# Reading an Interface: Binder Swaps on a Helix-Turn-Helix Protein

One glycine stands out at this site. It sits in a loop between helices, and with no side chain it leaves its backbone open to a partner. Around it lie a greasy patch and a scatter of charged residues. What should a binder place against each?

The target is an HTH cro/C1-type domain-containing protein, from a family whose members typically bind DNA. Every structure and every binding outcome described here is computed, not measured.

Target sequence: MVRLPLTPAEVERGQRLGALLRRARGERSMLDTALDAGVSPETLRKIESGRVATPAFPTIAAIADVLGLSLDEVWAEINQSDGEAEPSGSGRTARERLAS

Starting binder, a 78-residue minibinder: SSEALLSLAAKFSKEQLSELLKGADELYKELRKEGPAASPAALRKIFERIVEEKAKKTGLSKEEVKKFFRELFDYFAQ

Structure prediction before any mutation:
């Protein structure tokens, strides 16, 4: 196996990031946001919907800048309590499951 | 919203709407070709070129064409 599948925590992180960006965009045009951030509308849609679990940091930073989000806000969202279900736990909504 | 898109589309003739939809499809495909990250200037240039082309073909203002594309892309992004 050349590459391991994404963990539940990585998937959930991507979903949290996407939701943050979508909320920050609000009623702003998706097309304009994509153009101003230098990404295709397809890529922005995938990121916002959480279908890109680990977008490249320059891409995230460009989108956040267009939307007026600070890197602190983005960092806080990415680093929300992953794997803090119990002492040995990890993963998304991890309070109840171990990630693989 | 779908209401905003439908209200806007109701202002156009069938021929105008057909050209606008072709333009939106062309725009989506050309922007996708630029990959997951490109320069904002390059993407904006593509956008403005297609907007101008469709404004000429439909007799609509560039602003009307842009508004339709924005609403259409929002509708399909849901």
């Amino acid at each position: 196996m050349v590459r391991l599948p994404l963990t539940p925590a990585e998937v959930e992180r991507g979903q949290r990031l996407g939701a943050l960006l979508r909320r920050a965009r609000g009623e702003r045009s998706m097309l304009d946001t994509a153009l101003d951030a230098g990404v295709s509308p397809e890529t922005l849609r995938k990121i916002e919907s959480g279908r890109v679990a680990t977008p490249a940091f320059p891409t995230i930073a460009a989108i956040a800048d267009v939307l007026g989000l600070s890197l602190d806000e983005v960092w806080a969202e990415i680093n929300q309590s992953d794997g803090e279900a119990e002492p040995s736990g990890s993963g998304r909504t991890a309070r109840e499951r171990l990630a693989s | 919203s779908s209401e905003a898109l439908l209200s806007l589309a109701a202002k156009f003739s069938k021929e105008q709407l057909s050209e606008l939809l072709k333009g939106a499809d062309e725009l989506y495909k050309e922007l996708r070709k630029e990959g997951p990250a490109a320069s904002p200037a390059a993407l904006r240039k593509i956008f403005e070129r297609i907007v101008e082309e469709k404004a000429k073909k439909t007799g609509l203002s560039k602003e009307e064409v842009k508004k339709f594309f924005r609403e259409l892309f929002d509708y399909f992004a849901q």

The glycine is the target's Gly38. The starting binder is the first template, and each round tries swaps on the best design so far.

## Round 1: positions 31 and 74

Binder Leu31, on helix 2, packs on the target's Leu35 and Pro41. Asp74, on helix 4, forms a salt bridge with the target's Arg25 and hydrogen-bonds to the backbone of Met30. What happens with Leu31→Ile/Asp74→Thr?

The pair is expected to hurt badly, so the template stays. The model no longer settles on a confident placement. Threonine has no charge to offer Arg25, which probably matters, though isoleucine's share is unknown.

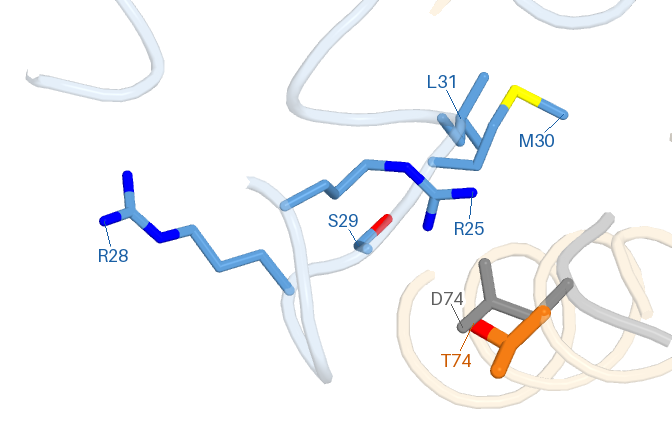
Asp74→Thr laid onto the earlier design's pose, with the old side chain gray, the new one orange and target residues Arg25, Arg28, Ser29, Met30 and Leu31 blue. The close-ups each come from a single predicted structure, whose polar contacts are dashed; the text follows the consensus of the predictions, so the two can differ.

## Round 2: positions 27 and 43

Binder Leu27, on helix 2, packs on the target's Leu31. Leu43, on helix 3, packs on Leu35, Gly38 and Val39. Can the site take Leu27→Val/Leu43→Arg?

By the model, this version is far less likely to bind, and the template is kept. The binder shifts to a different pose, where neither new residue holds a steady target contact. A likely factor is arginine's charge, a poor match for a greasy patch.

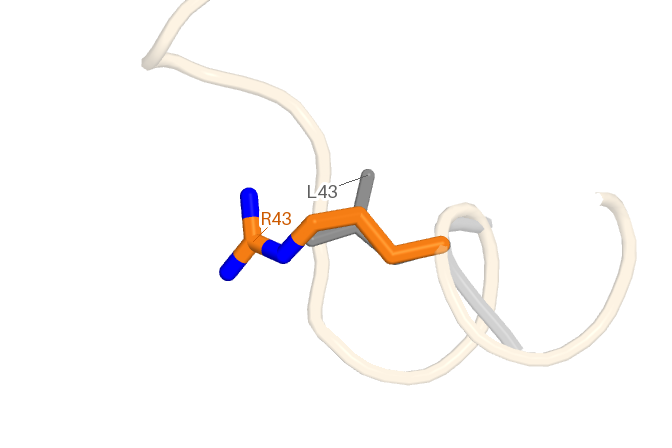
Leu43→Arg, with the old binder laid onto the new pose and no target residue close enough to be drawn.

## Round 3: positions 38 and 74

Binder Ala38 sits in the loop before helix 3, where its backbone hydrogen-bonds with the backbone of the target's Gly38. Asp74 still bridges to Arg25. Would Ala38→Asn/Asp74→Leu keep the grip?

Predicted binding is much weaker, and the template holds its place. No placement is confident. Leucine, like threonine before it, cannot form a salt bridge with Arg25, a plausible part of the loss; asparagine's part can't be separated.

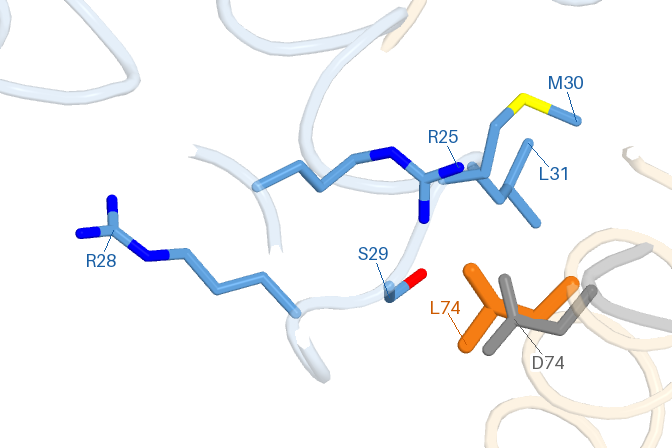
Asp74→Leu laid onto the earlier design's pose, near target residues Arg25, Arg28, Ser29, Met30 and Leu31.

## Round 4: positions 31 and 38

Now a gentler-looking pair, Leu31→Met/Ala38→Val. The old leucine packs on the target's Leu35 and Pro41, and the old alanine makes the backbone bond to Gly38. Both new side chains are still nonpolar. Is that enough?

The swap comes out far behind in the prediction, leaving the template unchanged. The model finds no reliable pose, and the contacts don't say which change is to blame.

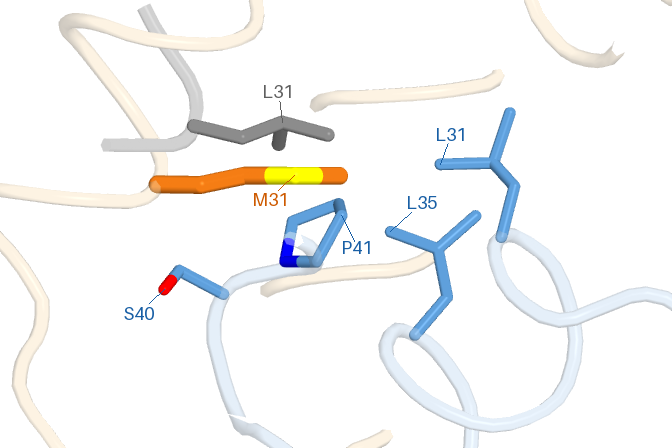
Leu31→Met, with target residues Leu31, Leu35, Ser40 and Pro41.

## Round 5: positions 39 and 70

Binder Ser39, in the loop, only brushes the target's Gly38. Arg70, on helix 4, packs on Ser29 and Asp32 and forms a salt bridge with Asp32. What would Ser39→Thr/Arg70→Asp do?

The modelled interaction gets much weaker, so the template carries on. Confidence in the pose is gone. Aspartate would set a negative charge near the target's negative Asp32, so repulsion is a reasonable inference.

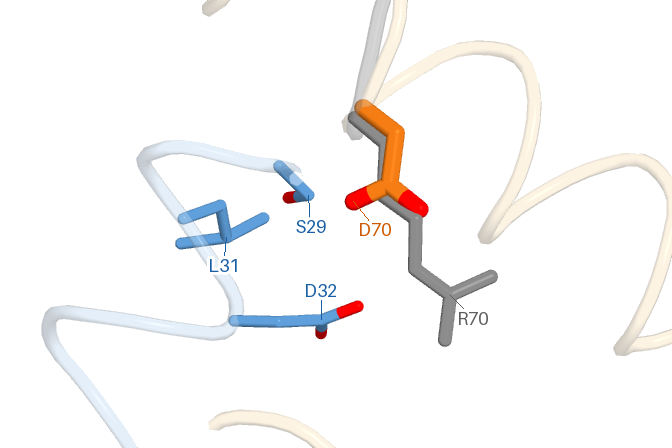
Arg70→Asp laid onto the earlier design's pose, near target residues Ser29, Leu31 and Asp32.

## Round 6: positions 73 and 74

Binder Phe73, on helix 4, packs on the target's Met30, Leu31 and Pro41, while its neighbor Asp74 bridges to Arg25. Does Phe73→Ile/Asp74→Tyr preserve enough of this?

It is expected to hurt, and by a wide margin; the template remains. Again the pose can't be trusted. Tyrosine brings no negative charge for Arg25, and isoleucine lacks phenylalanine's aromatic ring. Either loss could contribute.

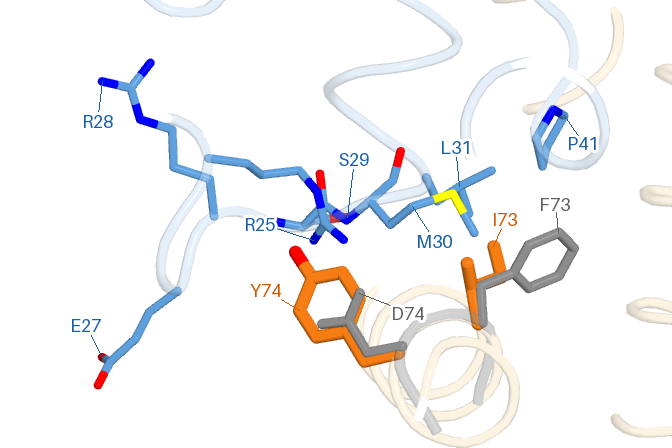
Asp74→Tyr and Phe73→Ile laid onto the earlier design's pose, near target residues Arg25, Glu27, Arg28, Ser29, Met30, Leu31 and Pro41.

## Round 7: positions 70 and 73

Consider Arg70→Gln/Phe73→Ser. The arginine bridges to the target's Asp32, and the phenylalanine covers Met30, Leu31 and Pro41. Can two smaller, uncharged polar residues stand in?

The model rates this pair far less likely to bind, so the template is retained. It offers no dependable placement. Glutamine has no charge for Asp32, and serine is small and polar beside a greasy surface, so both probably fit poorly.

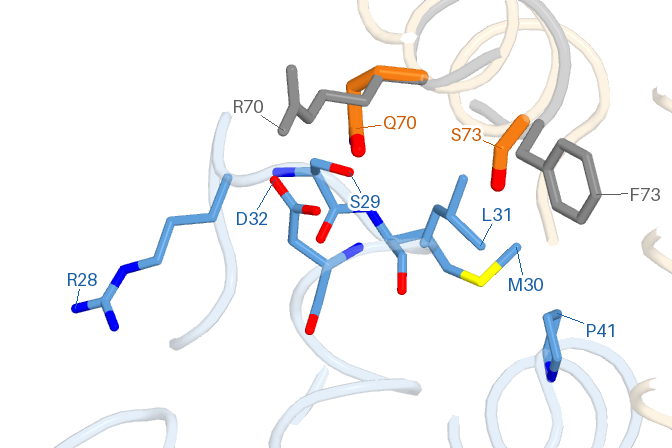
Arg70→Gln and Phe73→Ser laid onto the earlier design's pose, near target residues Arg28, Ser29, Met30, Leu31, Asp32 and Pro41.

## Round 8: positions 36 and 47

Binder Pro36, in the loop, lightly touches the target's Gly38, Val39, Ser40 and Thr43. Phe47, on helix 3, packs on Leu31 and Leu35. How does Pro36→Asn/Phe47→Met fare?

Predicted binding drops sharply, and the template stands. The pose is no longer confident. Methionine is greasy but not aromatic, which may cost some packing, yet asparagine could matter just as much.

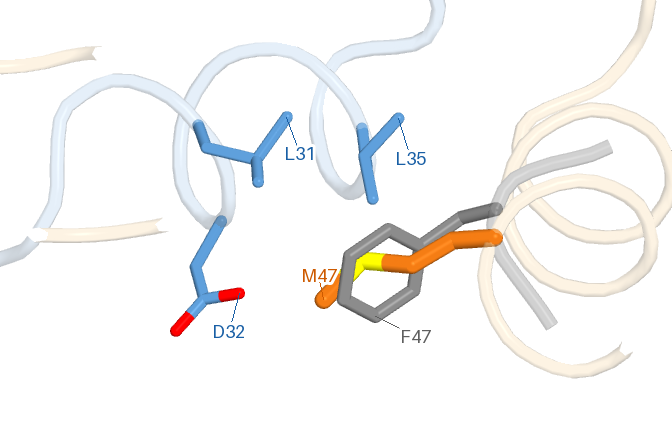
Phe47→Met, with target residues Leu31, Asp32 and Leu35.

## Round 9: positions 44 and 74

Binder Arg44, on helix 3, forms salt bridges with the target's Asp32 and Asp36 and packs on Leu35. The round tries Arg44→Tyr/Asp74→Glu. Glutamate keeps the negative charge that faces Arg25; does that rescue the design?

It doesn't: the pair lands far behind in the prediction, and the template is untouched. No confident pose emerges. Tyrosine gives up the positive charge facing two aspartates, a likely cost, though the longer glutamate may not suit its spot either.

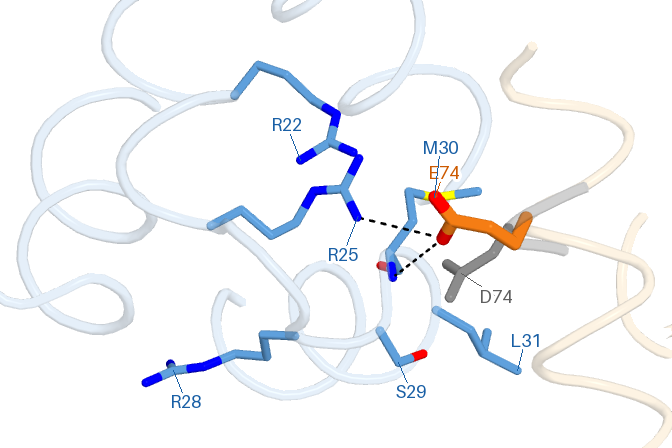
Asp74→Glu, with target residues Arg22, Arg25, Arg28, Ser29, Met30 and Leu31.

## Round 10: positions 43 and 77

Binder Leu43 packs on the target's Leu35, Gly38 and Val39. Ala77, near the end of helix 4, packs on Met30. Would you accept Leu43→Met/Ala77→Glu?

The modelled interaction becomes much weaker, and the template is kept. The model can't place the binder with confidence. Glutamate's charge is an awkward partner for greasy Met30, a possible cause, but the round doesn't isolate it.

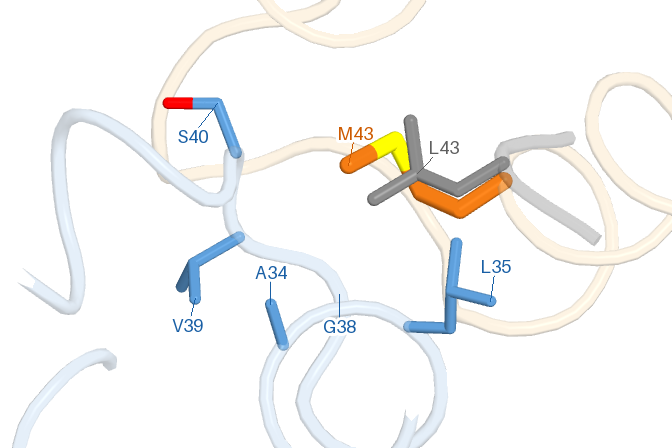
Leu43→Met, with target residues Ala34, Leu35, Gly38, Val39 and Ser40.

## Round 11: positions 28 and 44

Binder Tyr28, on helix 2, packs on the target's Glu42, and Arg44 bridges to Asp32 and Asp36. Does Tyr28→Phe/Arg44→His hold on?

This one is expected to hurt a great deal, so the template persists. Its pose is uncertain. Histidine is smaller than arginine and often uncharged, so it probably answers the two aspartates less well. Phenylalanine's effect stays hidden.

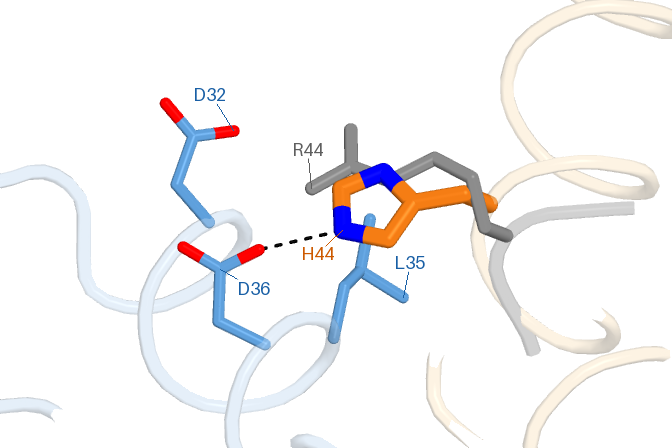
Arg44→His, with target residues Asp32, Leu35 and Asp36.

## Round 12: positions 32 and 40

Binder Arg32, on helix 2, packs on the target's Glu42 and forms a salt bridge with it. Pro40, at the start of helix 3, packs on Asp36 and Gly38. What follows from Arg32→Tyr/Pro40→Leu?

By the model, binding becomes far less likely, and the template doesn't change. No pose is confident. Tyrosine can't replace the salt bridge and leucine lacks proline's rigidity, but the contacts don't show which matters.

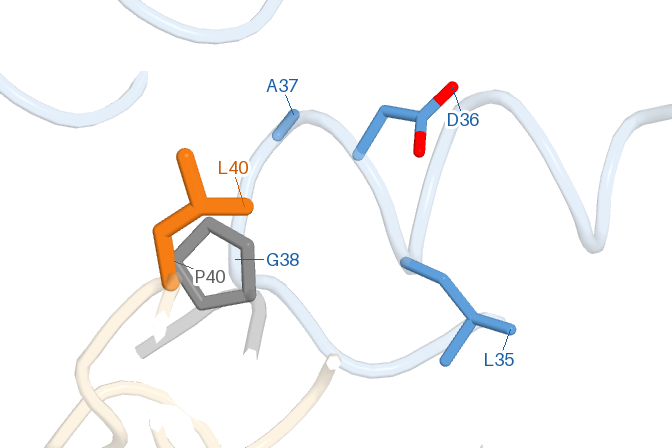
Pro40→Leu, with target residues Leu35, Asp36, Ala37 and Gly38.

## Round 13: positions 31 and 40

Position 31 returns in Leu31→His/Pro40→Arg. The leucine packs on the target's Leu35 and Pro41, the proline on Asp36 and Gly38. Could polar side chains work here?

Predicted binding is much weaker, and the template survives. A trustworthy pose is missing once more. Histidine is more polar than leucine and probably suits the greasy patch less; arginine's role is unresolved.

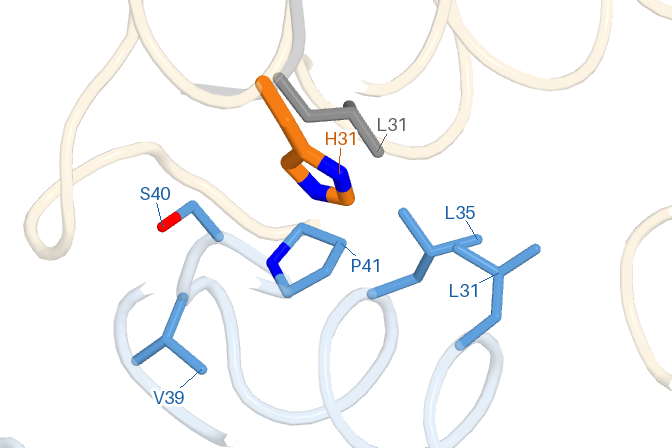
Leu31→His laid onto the earlier design's pose, near target residues Leu31, Leu35, Val39, Ser40 and Pro41.

## Round 14: positions 37 and 38

Both swaps now fall in the loop: Ala37→Lys/Ala38→Gly. Binder Ala37 only grazes the target's Gly38 and Thr59, while Ala38 makes the backbone bond to Gly38. What does a glycine facing a glycine do?

The pair comes out ahead in the prediction and becomes the new template. Oddly, the contacts look thinner. Lys37 has no steady partner, Gly38 of the binder touches the target's Gly38 only lightly, and Leu43 loses its packing on Leu35. The contacts don't explain the gain; glycine's flexibility may help the loop settle.

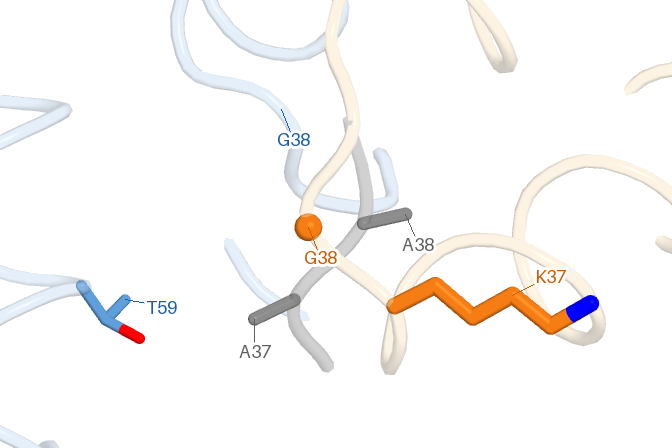
Ala38→Gly and Ala37→Lys, with target residues Gly38 and Thr59.

## Round 15: positions 32 and 43

On the new template, try Arg32→Ala/Leu43→Met. The arginine holds its salt bridge with the target's Glu42, and the leucine packs on Gly38 and Val39. Is giving up a salt bridge affordable?

Predicted binding is stronger, and this design takes over as the template. Ala32 just skims Ser40 and Glu42, and Arg44 loses its bridge to Asp32. Met43, however, packs on Gly38, Val39 and also Ser40. That wider reach may help, but credit can't be divided between the swaps.

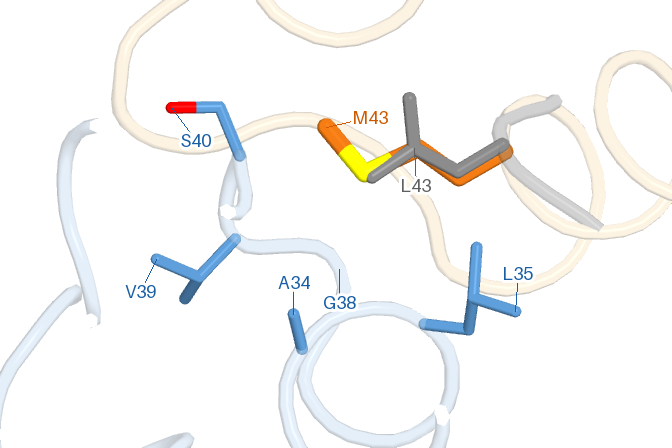
Leu43→Met, with target residues Ala34, Leu35, Gly38, Val39 and Ser40.

## Round 16: positions 36 and 37

In the current template, Pro36 makes a backbone hydrogen bond with the target's Ser40 and packs on Thr43. Lys37 hydrogen-bonds to the backbone of Ala37 and packs on Ala62. What does Pro36→Arg/Lys37→Phe cost?

Almost nothing, by the model: predicted binding is about the same, and the template stays. Yet neither new residue keeps a steady target contact. The listed contacts don't explain why the loss goes unpunished.

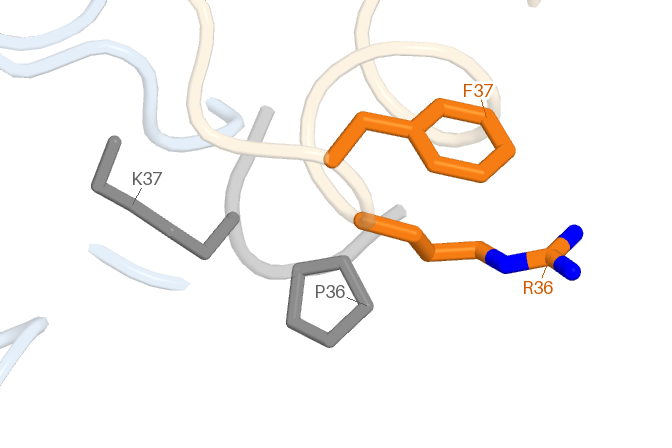
Lys37→Phe and Pro36→Arg, with the old binder laid onto the new pose and no target residue close enough to be drawn.

## The design that remains

The best design is the template from round 15, carrying Arg32→Ala, Ala37→Lys, Ala38→Gly and Leu43→Met. Its predicted binding is far stronger than the starting binder's, and its modelled pose is confident.

Final binder: SSEALLSLAAKFSKEQLSELLKGADELYKELAKEGPKGSPAAMRKIFERIVEEKAKKTGLSKEEVKKFFRELFDYFAQ

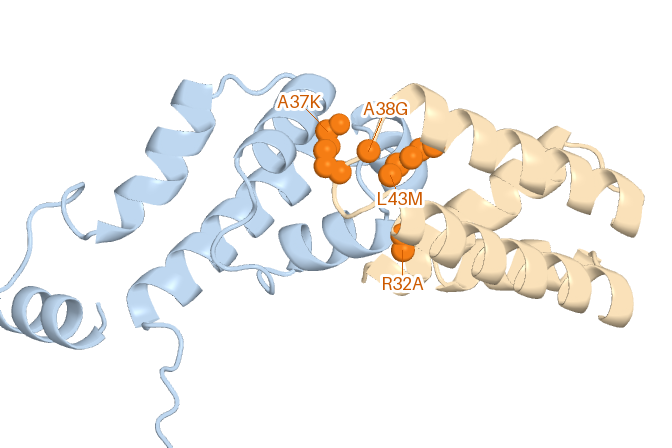
The whole final complex, with the target pale blue, the binder pale orange and the side chains that differ from the start shown as orange spheres.

## What this target wants from a binder

The predictions favor a greasy core: Leu27, Leu31, Phe47 and Phe73 of the binder against the target's Met30, Leu31, Leu35 and Pro41. Every replacement tried at these positions did badly, even nonpolar ones, though always alongside a second swap.

Around that core, charges should match. Asp74 faces Arg25, and all four replacements fell far behind, including glutamate. Arg70 faces Asp32, and Arg44 faces Asp36; losing the positive charge at either is best avoided. Tyr28 and Pro40 also look worth keeping, on thinner evidence.

Near the target's Gly38, the predictions favor a glycine at binder position 38 and a greasy side chain at 43. Methionine at 43 appears in both a losing and a winning pair, so its partner or the template matters. Arginine at 43 and glutamate at 77 are doubtful choices. Positions 32, 36 and 37 seem more forgiving, but not of everything: tyrosine at 32 and asparagine at 36 both sat in losing pairs.